# Mutating a minibinder against a Pontibacter carboxypeptidase-like regulatory domain

The target is a carboxypeptidase-like regulatory domain-containing protein from Pontibacter.

Target sequence: MILIFCSSTNSFGQNKIISGRIIDEHLNPLADAVIQTLDSTYAARADKDGYYVLKVPEETKRIKAWAVGMETETFNLSNNCEFNLILFDNIIAEFETKAEHQERYKNRKRELPRLCKEAINKGIIDKNKPCS

Starting binder sequence: MSEEEKFFKELAEEQKETVEKQIEEAKELLEELGDDSESLKEEYKKLLRVYKRAKEEKDEAKKAESFSQLINIMSNFIQKVRQKKKQNQ

Folding the sequences together gives this model.
């Protein structure tokens, strides 16, 4: 990392650019998905192909993403500035409780590593890339 | 008004309009289904109460999220009503 003005870059209001693609578990792009900081002070809307660009404070560690019909999820950036993500469908089953819904969602998320690998192999998303 | 507040206000308005179209479609489908739809009519009334609460939410980001969730719920409800109509035909 090349820092010319350490105190000015780390102390007050420095921002970084996060970018990537938002897709669903069927590997289709999520147009108009929202990606934001947890406190909603920085937000962006994905384009028709699922691509987004979001400016956030440099120290931002987590982001939230959501879209119509999708489960809302929080992601750790893990020092990545190219950050690609998958949202799962919010599937509503008849007569299920909130707890049963969350357990089903948790079980479905076990497929996330395989879905990510498939999306990368098909060229739909790239591997996440660290901030420079 | 901040840029982020304007962003969420506009998003919430778009989503509210979508929910309102869904409410109208659901109402029409229920009228076509007739008196045999009592439990579906009660479910519809509950969804209207959720809609009214979402409209009154003062935090624009929360309002947009609430309408987004309601769009999904309404879509599933509309499909349920359509399936019931097919069974009655």
């Amino acid at each position: 990392m090349i820092l010319i003005f350490c105190s000015s870059t780390n102390s007050f209001g420095q921002n970084k650019i996060i970018s990537g693609r938002i897709i669903d578990e069927h590997l289709n792009p999520l147009a108009d998905a929202v990606i934001q900081t947890l406190d909603s002070t920085y937000a962006a809307r994905a384009d028709k192909d699922g691509y987004y660009v979001l400016k956030v404070p440099e120290e931002t560690k987590r982001i939230k993403a959501w879209a119509v019909g999708m489960e809302t999820e929080t992601f750790n950036l893990s020092n990545n500035c190219e950050f690609n993500l998958i949202l799962f469908d919010n599937i509503i089953a008849e007569f299920e409780t909130k707890a049963e819904h969350q357990e089903r969602y948790k079980n479905r998320k076990r497929e996330l590593p395989r879905l990510c690998k498939e999306a990368i192999n098909k060229g739909i998303i790239d591997k996440n890339k660290p901030c420079s | 008004m901040s840029e982020e507040e304007k962003f969420f206000k506009e998003l919430a308005e778009e989503q509210k309009e979508t929910v309102e179209k869904q409410i109208e479609e659901a109402k029409e489908l229920l009228e076509e289904l007739g008196d045999d739809s009592e439990s579906l009519k009660e479910e519809y009334k509950k969804l209207l109460r959720v809609y009214k609460r979402a409209k009154e939410e003062k935090d624009e980001a929360k309002k947009a999220e609430s309408f987004s969730q309601l769009i999904n719920i309404m879509s599933n409800f509309i499909q349920k009503v359509r399936q019931k109509k097919k069974q009655n035909q």

All structures and effects on binding described here come from computer predictions, not measurements.

## p.Asn72His

What happens when histidine replaces Asn72 in the binder's helix 3?

Result: Predicted binding is much stronger. Asn72 rests against target Gly69 and hydrogen-bonds to the backbone of Asn90. Histidine keeps both interactions and also packs against Asn90 and Ile92, while binder Glu65 gains a hydrogen bond to target Trp66. The ring probably suits these target loops because it offers a broader surface without giving up hydrogen bonding. This mutant becomes the reference, the design that receives the next mutation.

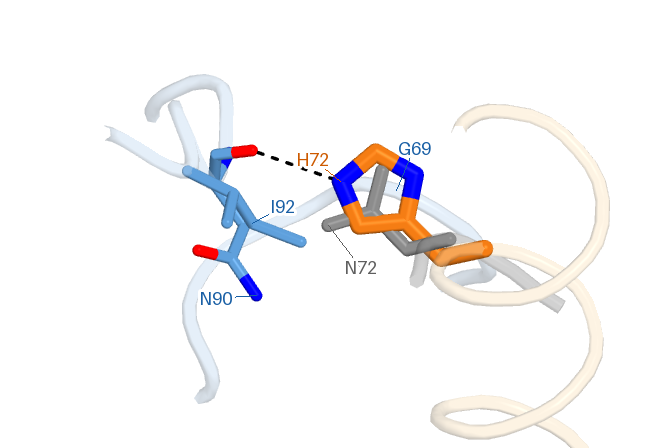
Close-up of p.Asn72His with target Gly69, Asn90 and Ile92, showing the old side chain in gray, the new one in orange and the target's residues in blue. These views use one predicted model apiece and draw its polar contacts as dashes; the text counts only contacts that most of the models share.

## p.Glu4Ala

How does the binder respond to trimming Glu4, near the start of helix 1, to alanine?

Result: The mutation is expected to enhance affinity greatly. Glutamate and alanine both lie against target Thr41, so the contacts do not explain the gain. Possibly a small, helix-friendly residue settles beside this loop more easily than a long, charged one that needs to stay hydrated. Ala4 joins His72 in the reference.

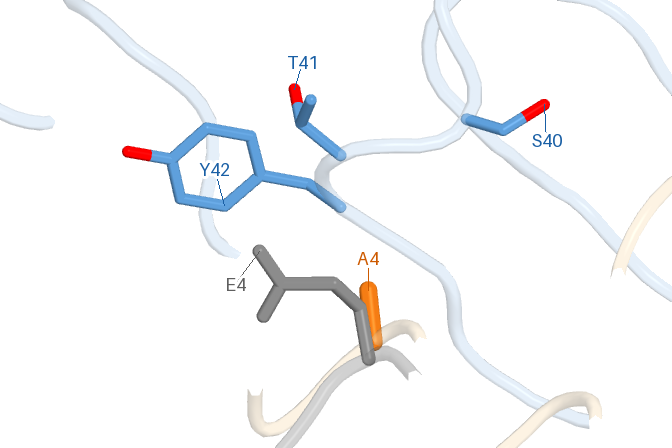
The p.Glu4Ala site with target Ser40, Thr41 and Tyr42.

## p.Ala64Ile

What does the larger isoleucine do in place of Ala64 in helix 3?

Result: The modelled interaction gets far weaker. Isoleucine touches target Trp66, as alanine does, but its neighbors suffer. Binder Glu65 and Ser68 both lose their packing on Trp66, and Glu65 loses its salt bridge to target Lys64. The branched side chain may hold the helix away from the tryptophan, whereas a methyl group lets it lie close. Ala64 stays.

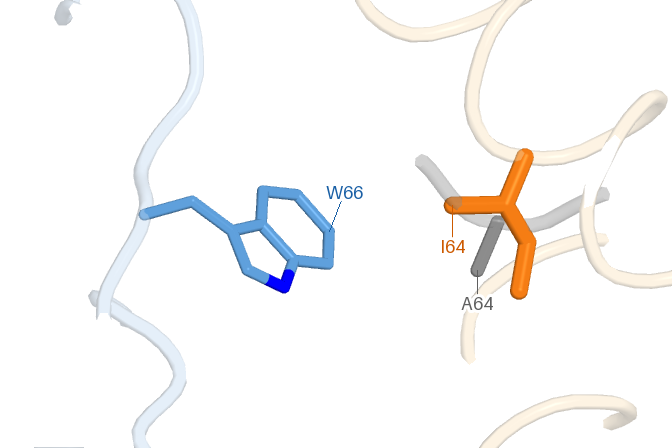
A view of p.Ala64Ile beside target Trp66.

## p.Asn76Glu

Does a negative charge at position 76, further along helix 3, make a difference?

Result: Predicted binding is essentially unchanged. Asparagine only grazes target Ile92, and glutamate does the same. At this edge of the interface, the charge can presumably remain in water at little cost or benefit. The reference keeps Asn76.

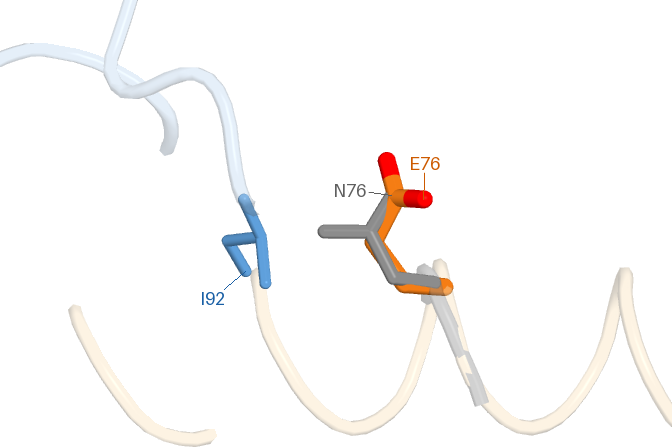
The p.Asn76Glu mutation shown with target Ile92.

## p.Glu65Met

What follows from exchanging the charged Glu65 of helix 3 for methionine?

Result: Expected affinity stays about level. Glutamate forms a salt bridge with target Lys64 and leans on Trp66. Methionine cannot make that bridge, but it remains against Trp66 and adds packing on Thr72. The extra packing may offset the lost ion pair, or the pair may contribute little to begin with. The mutation is not carried forward.

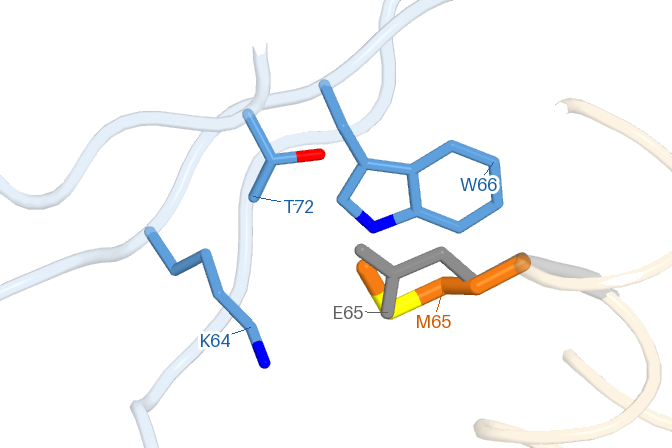
Close-up of p.Glu65Met among target Lys64, Trp66 and Thr72.

## p.Asp36Asn

Does it matter if Asp36, in a binder loop, becomes its neutral counterpart asparagine?

Result: The modelled interaction is about as strong as before. Neither residue makes a lasting contact with the target, which likely explains why removing the charge has so little effect. Asp36 remains.

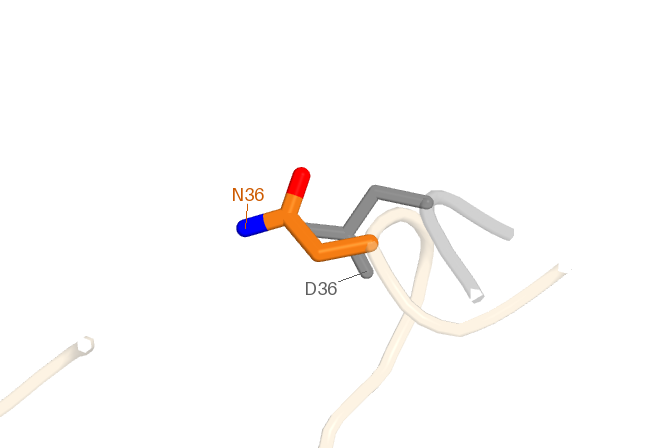
The p.Asp36Asn site, with no target residue near enough to be drawn.

## p.Ser68Ile

How does the binder fare with isoleucine instead of Ser68 in helix 3?

Result: This mutation is predicted to weaken binding sharply. Serine sits against target Trp66, and isoleucine touches both Trp66 and Val68. Binder Phe8 also gains contact with Trp66, but binder Ile71 loses its hold on target Val68. As at position 64, one helical turn away, a bulky branched residue seems to disturb a close fit, even though it makes new hydrophobic contacts. The reference retains Ser68.

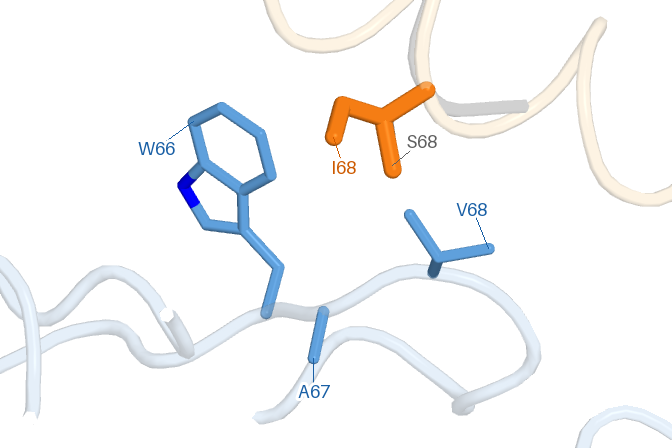
A view of p.Ser68Ile with target Trp66, Ala67 and Val68.

## p.Phe7Ala

What is the effect of reducing Phe7 in helix 1 to alanine?

Result: Predicted binding is greatly reduced. The phenylalanine ring covers target Val34, Ala43, Ala44 and Arg45, whereas alanine has no stable contact with the target. Binder Phe8 picks up Val34, but binder Leu11 loses Trp66. The small alanines on this target strand probably leave room for a broad ring, and a methyl group cannot fill it. Phe7 is kept.

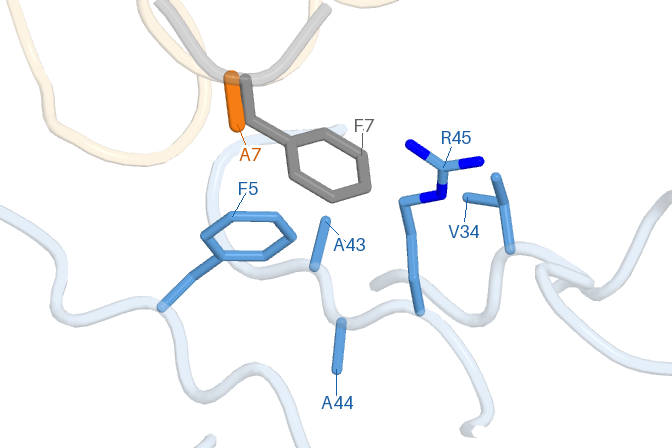
Close-up of p.Phe7Ala with target Phe5, Val34, Ala43, Ala44 and Arg45.

## p.Phe8Asp

What if the next residue in helix 1, Phe8, becomes aspartate?

Result: Expected affinity falls steeply. In the reference, Phe8 lies against target Gln36, Ser40 and Ala43. The mutant cannot be placed on the target with confidence, so its contacts are unknown. A plausible explanation is that aspartate removes a large packing surface and brings a charge to an uncharged patch. The reference keeps Phe8.

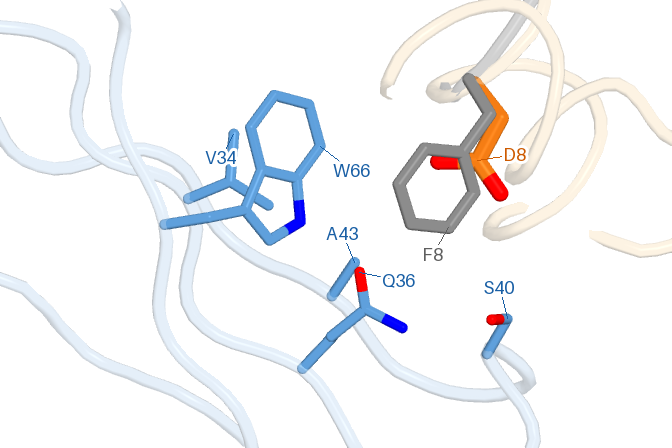
The p.Phe8Asp mutant laid onto the reference's pose, with target Val34, Gln36, Ser40, Ala43 and Trp66.

## p.His72Glu

How does glutamate compare with histidine at position 72 of helix 3?

Result: Predicted binding is much weaker. Glutamate still touches target Gly69, but the packing on Asn90 and Ile92 disappears, along with the hydrogen bond to the Asn90 backbone. Binder Lys80 also loses its salt bridge to target Glu94. Asparagine and histidine can both donate a hydrogen bond and a charged glutamate cannot, which may explain why only those two engage the backbone. His72 stays.

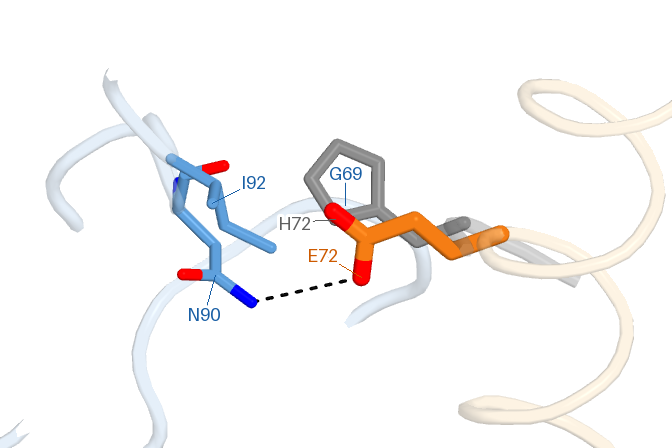
The p.His72Glu site with target Gly69, Asn90 and Ile92.

## p.Glu14Gln

What comes of neutralizing Glu14 in helix 1 by turning it into glutamine?

Result: There is no appreciable change in predicted binding. Glutamate forms a salt bridge with target Arg45, while glutamine merely brushes that residue. The bridge apparently adds little, as is common for ion pairs that must compete with water. The reference is left as it is.

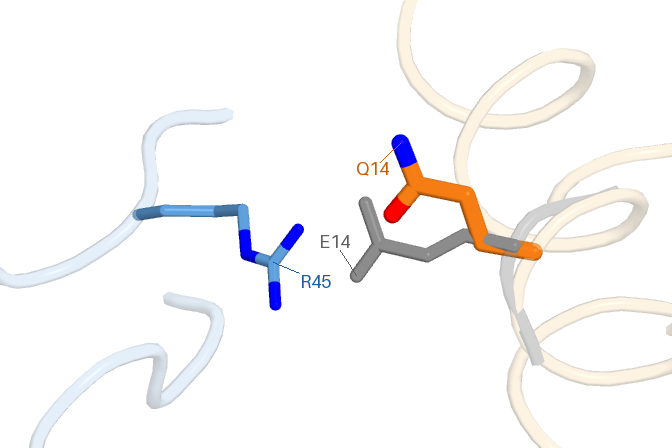
A view of p.Glu14Gln next to target Arg45.

## p.Lys6Arg

Does swapping Lys6 in helix 1 for arginine alter anything?

Result: Modelled affinity is much the same. The positive charge is preserved, and neither side chain holds a steady contact with the target. Although it is next to Phe7 in the sequence, this position appears to lie outside the interface. Lys6 is retained.

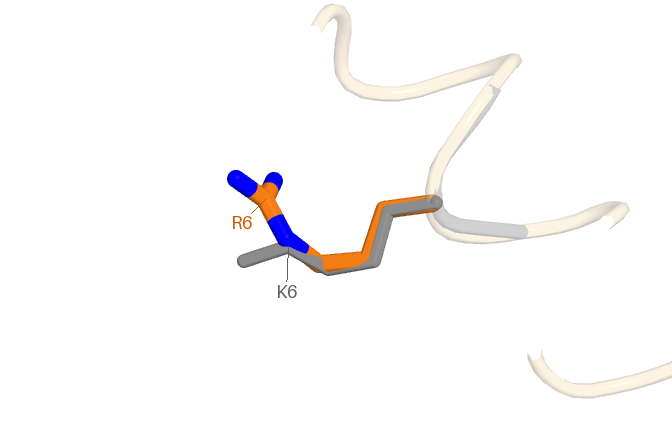
Close-up of p.Lys6Arg, where no target residue lies within drawing range.

## p.Leu11Ile/p.Gln15Tyr

What happens when helix 1 receives both isoleucine at position 11 and tyrosine at position 15?

Result: Predicted binding is improved. Leu11 packs against target Trp66, whereas Ile11 packs against Arg45. Gln15 scarcely reaches target Trp66 and Val68, but Tyr15 rests on Val68 and hydrogen-bonds to Arg45. Binder Phe8 also gains contact with Trp66.

Tyrosine plausibly suits this spot because its ring can cover a nonpolar side chain while its hydroxyl meets a polar one. However, neither mutation is tested alone, so the gain belongs to the pair. Both enter the reference, alongside Ala4 and His72.

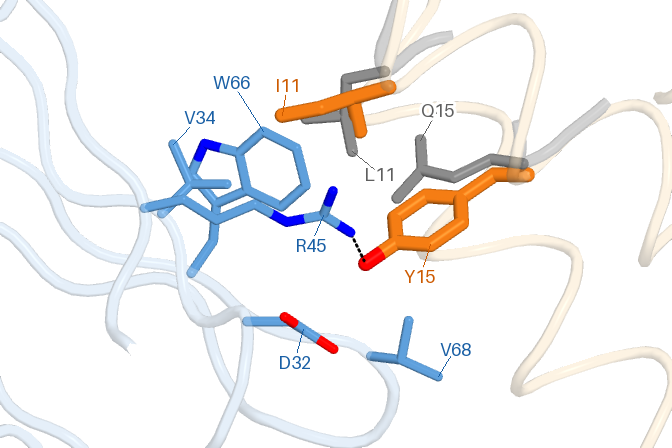
The p.Leu11Ile/p.Gln15Tyr pair with target Asp32, Val34, Arg45, Trp66 and Val68.

## p.Glu65Tyr

How does an aromatic residue, tyrosine, do in place of Glu65 in helix 3?

Result: Predicted binding holds roughly steady. In the current reference, Glu65 pairs with target Lys64, packs on Trp66 and hydrogen-bonds to Thr72. Tyrosine gives up the salt bridge, keeps the other interactions and adds packing on Thr72. Meanwhile, binder Ala64 loses Trp66, and binder Ser68 loses a hydrogen bond to the backbone of target Val68. Together with the methionine mutant, this suggests that varied side chains able to reach Trp66 serve about equally well. Glu65 stays.

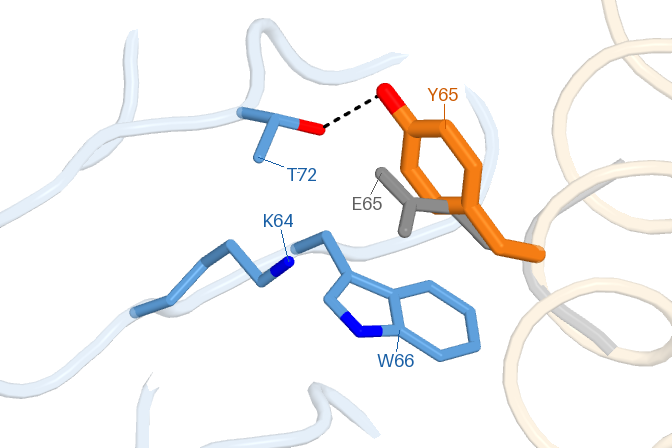
Close-up of p.Glu65Tyr with target Lys64, Trp66 and Thr72.

## p.Ala61Met

What does lengthening Ala61 to methionine do in helix 3?

Result: The mutation is predicted to leave affinity about where it is. Alanine hardly contacts target Ser40, and methionine reaches far enough to pack against it. Binder Ala64, however, loses its contact with target Trp66. The two changes may cancel, or both may be minor. The reference keeps Ala61.

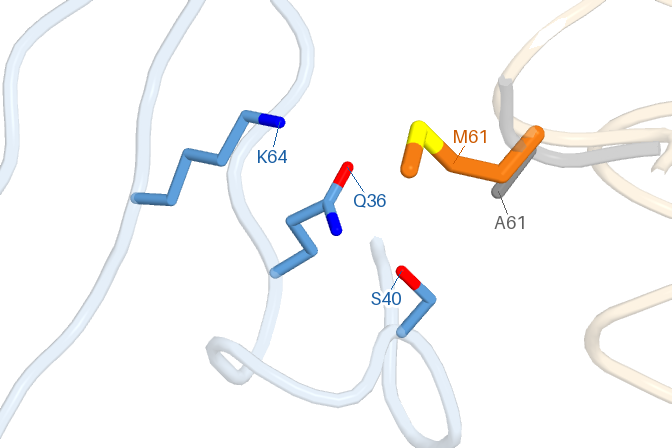
A view of p.Ala61Met with target Gln36, Ser40 and Lys64.

## p.Phe7Ala/p.Phe8Ala

What happens when Phe7 and Phe8 in helix 1 both become alanine?

Result: The modelled interaction weakens drastically. In the reference, Phe7 covers target Val34, Ala43, Ala44 and Arg45, and Phe8 covers Gln36, Ser40, Ala43 and Trp66. Without the rings, no reliable binding position emerges, which suggests that they anchor helix 1. Because p.Phe7Ala alone is already very damaging in an earlier reference, this mutant cannot show how much of the loss comes from position 8. Both phenylalanines stay.

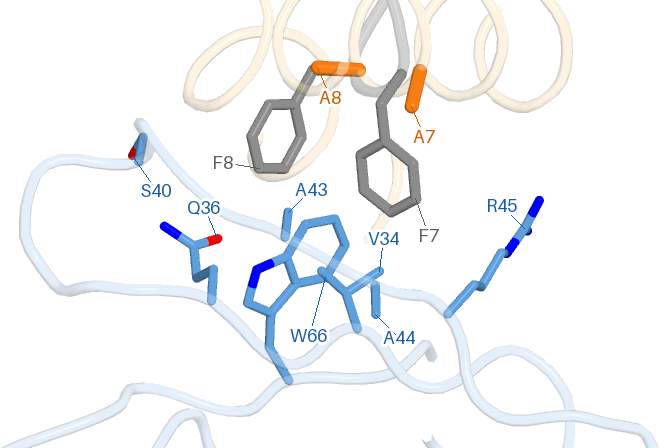
The p.Phe7Ala/p.Phe8Ala mutant placed on the reference's pose, with target Val34, Gln36, Ser40, Ala43, Ala44, Arg45 and Trp66.

## p.Phe8Tyr

What is the effect of adding a hydroxyl to binder Phe8, making it tyrosine?

Result: Predicted binding is effectively unchanged. Tyrosine still packs on target Ser40 and Ala43. It hydrogen-bonds to Gln36 instead of packing against it, and no longer touches Trp66. Keeping the ring seems to preserve the essential fit, with the hydroxyl accommodated by a polar partner. Phe8 remains in the reference.

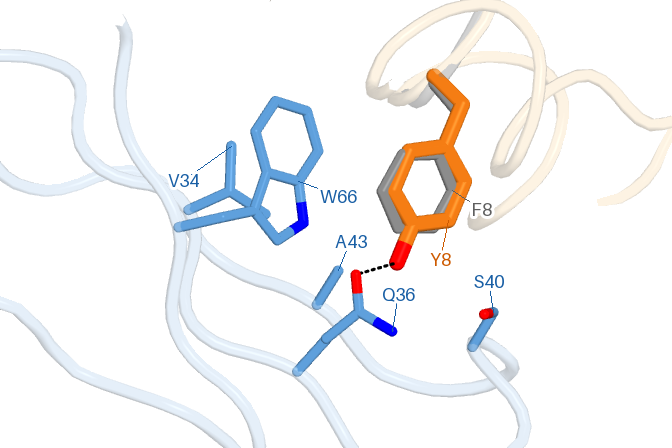
The p.Phe8Tyr site with target Val34, Gln36, Ser40, Ala43 and Trp66.

## p.Glu14Asp

Does shortening Glu14 in helix 1 to aspartate matter?

Result: Expected affinity is about the same. Aspartate keeps the negative charge but loses the salt bridge to target Arg45 and has no other steady contact. Elsewhere, binder Asn76 comes to rest on target Ile92. As with glutamine here, the bridge appears dispensable. The mutation is not adopted.

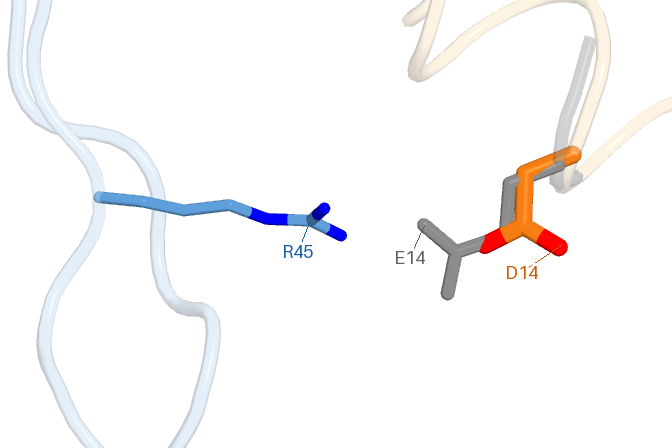
Close-up of p.Glu14Asp with target Arg45.

## p.Phe8Leu

How does leucine, hydrophobic but not aromatic, compare with Phe8 in helix 1?

Result: The mutation is expected to reduce affinity. Leucine keeps the contact with target Ala43 but loses Gln36, Ser40 and Trp66. Binder Phe7 also loses target Val34, although binder Ala4 gains Tyr42. With tyrosine tolerated and aspartate strongly disfavored, the likely reading is that this position needs the broad face of an aromatic ring, and hydrophobicity alone is not enough. Phe8 is kept.

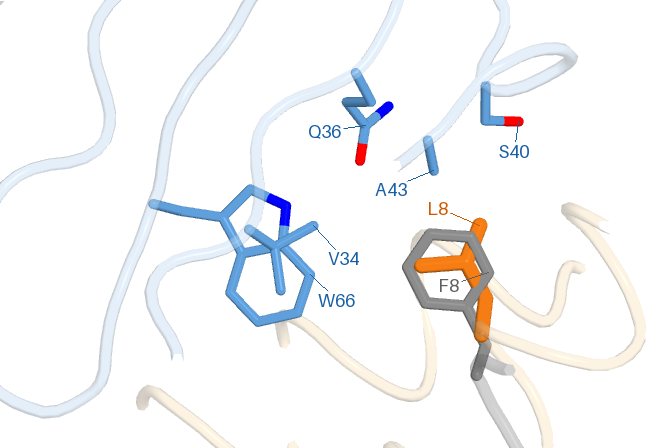
A view of p.Phe8Leu with target Val34, Gln36, Ser40, Ala43 and Trp66.

## The final design

The best design overall carries p.Glu4Ala/p.Leu11Ile/p.Gln15Tyr/p.Asn72His. Its predicted binding is far stronger than that of the starting binder, and its interface is modelled with confidence.

Final binder sequence: MSEAEKFFKEIAEEYKETVEKQIEEAKELLEELGDDSESLKEEYKKLLRVYKRAKEEKDEAKKAESFSQLIHIMSNFIQKVRQKKKQNQ

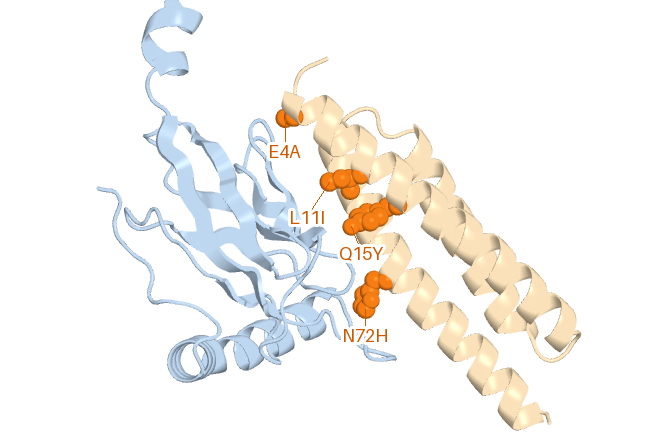
The whole final complex, with the target in pale blue, the binder in pale orange and the side chains that differ from the start as orange spheres.

## What this target wants from a binder

On helix 1, the predictions favor aromatic rings over the target surface around Ala43: phenylalanine at binder position 7, and phenylalanine or tyrosine at position 8. They prefer alanine to glutamate at position 4, beside target Thr41. They also favor Ile11 and Tyr15 as a pair, engaging target Arg45 and Val68.

On helix 3, they favor the small Ala64 and Ser68 against target Trp66, with binder Ile71 resting on target Val68. At position 72, histidine does best of the residues tried, probably because it both packs along target Gly69, Asn90 and Ile92 and hydrogen-bonds to the Asn90 backbone.

Position 65 accepts glutamate, methionine or tyrosine, and neither its salt bridge nor that of Glu14 appears necessary. The substitutions tried at binder positions 6, 36, 61 and 76 make little predicted difference.

The changes to avoid, according to the predictions, are removing the ring at position 7 or 8, placing an acidic residue at 8 or 72, and crowding target Trp66 with isoleucine at 64 or 68.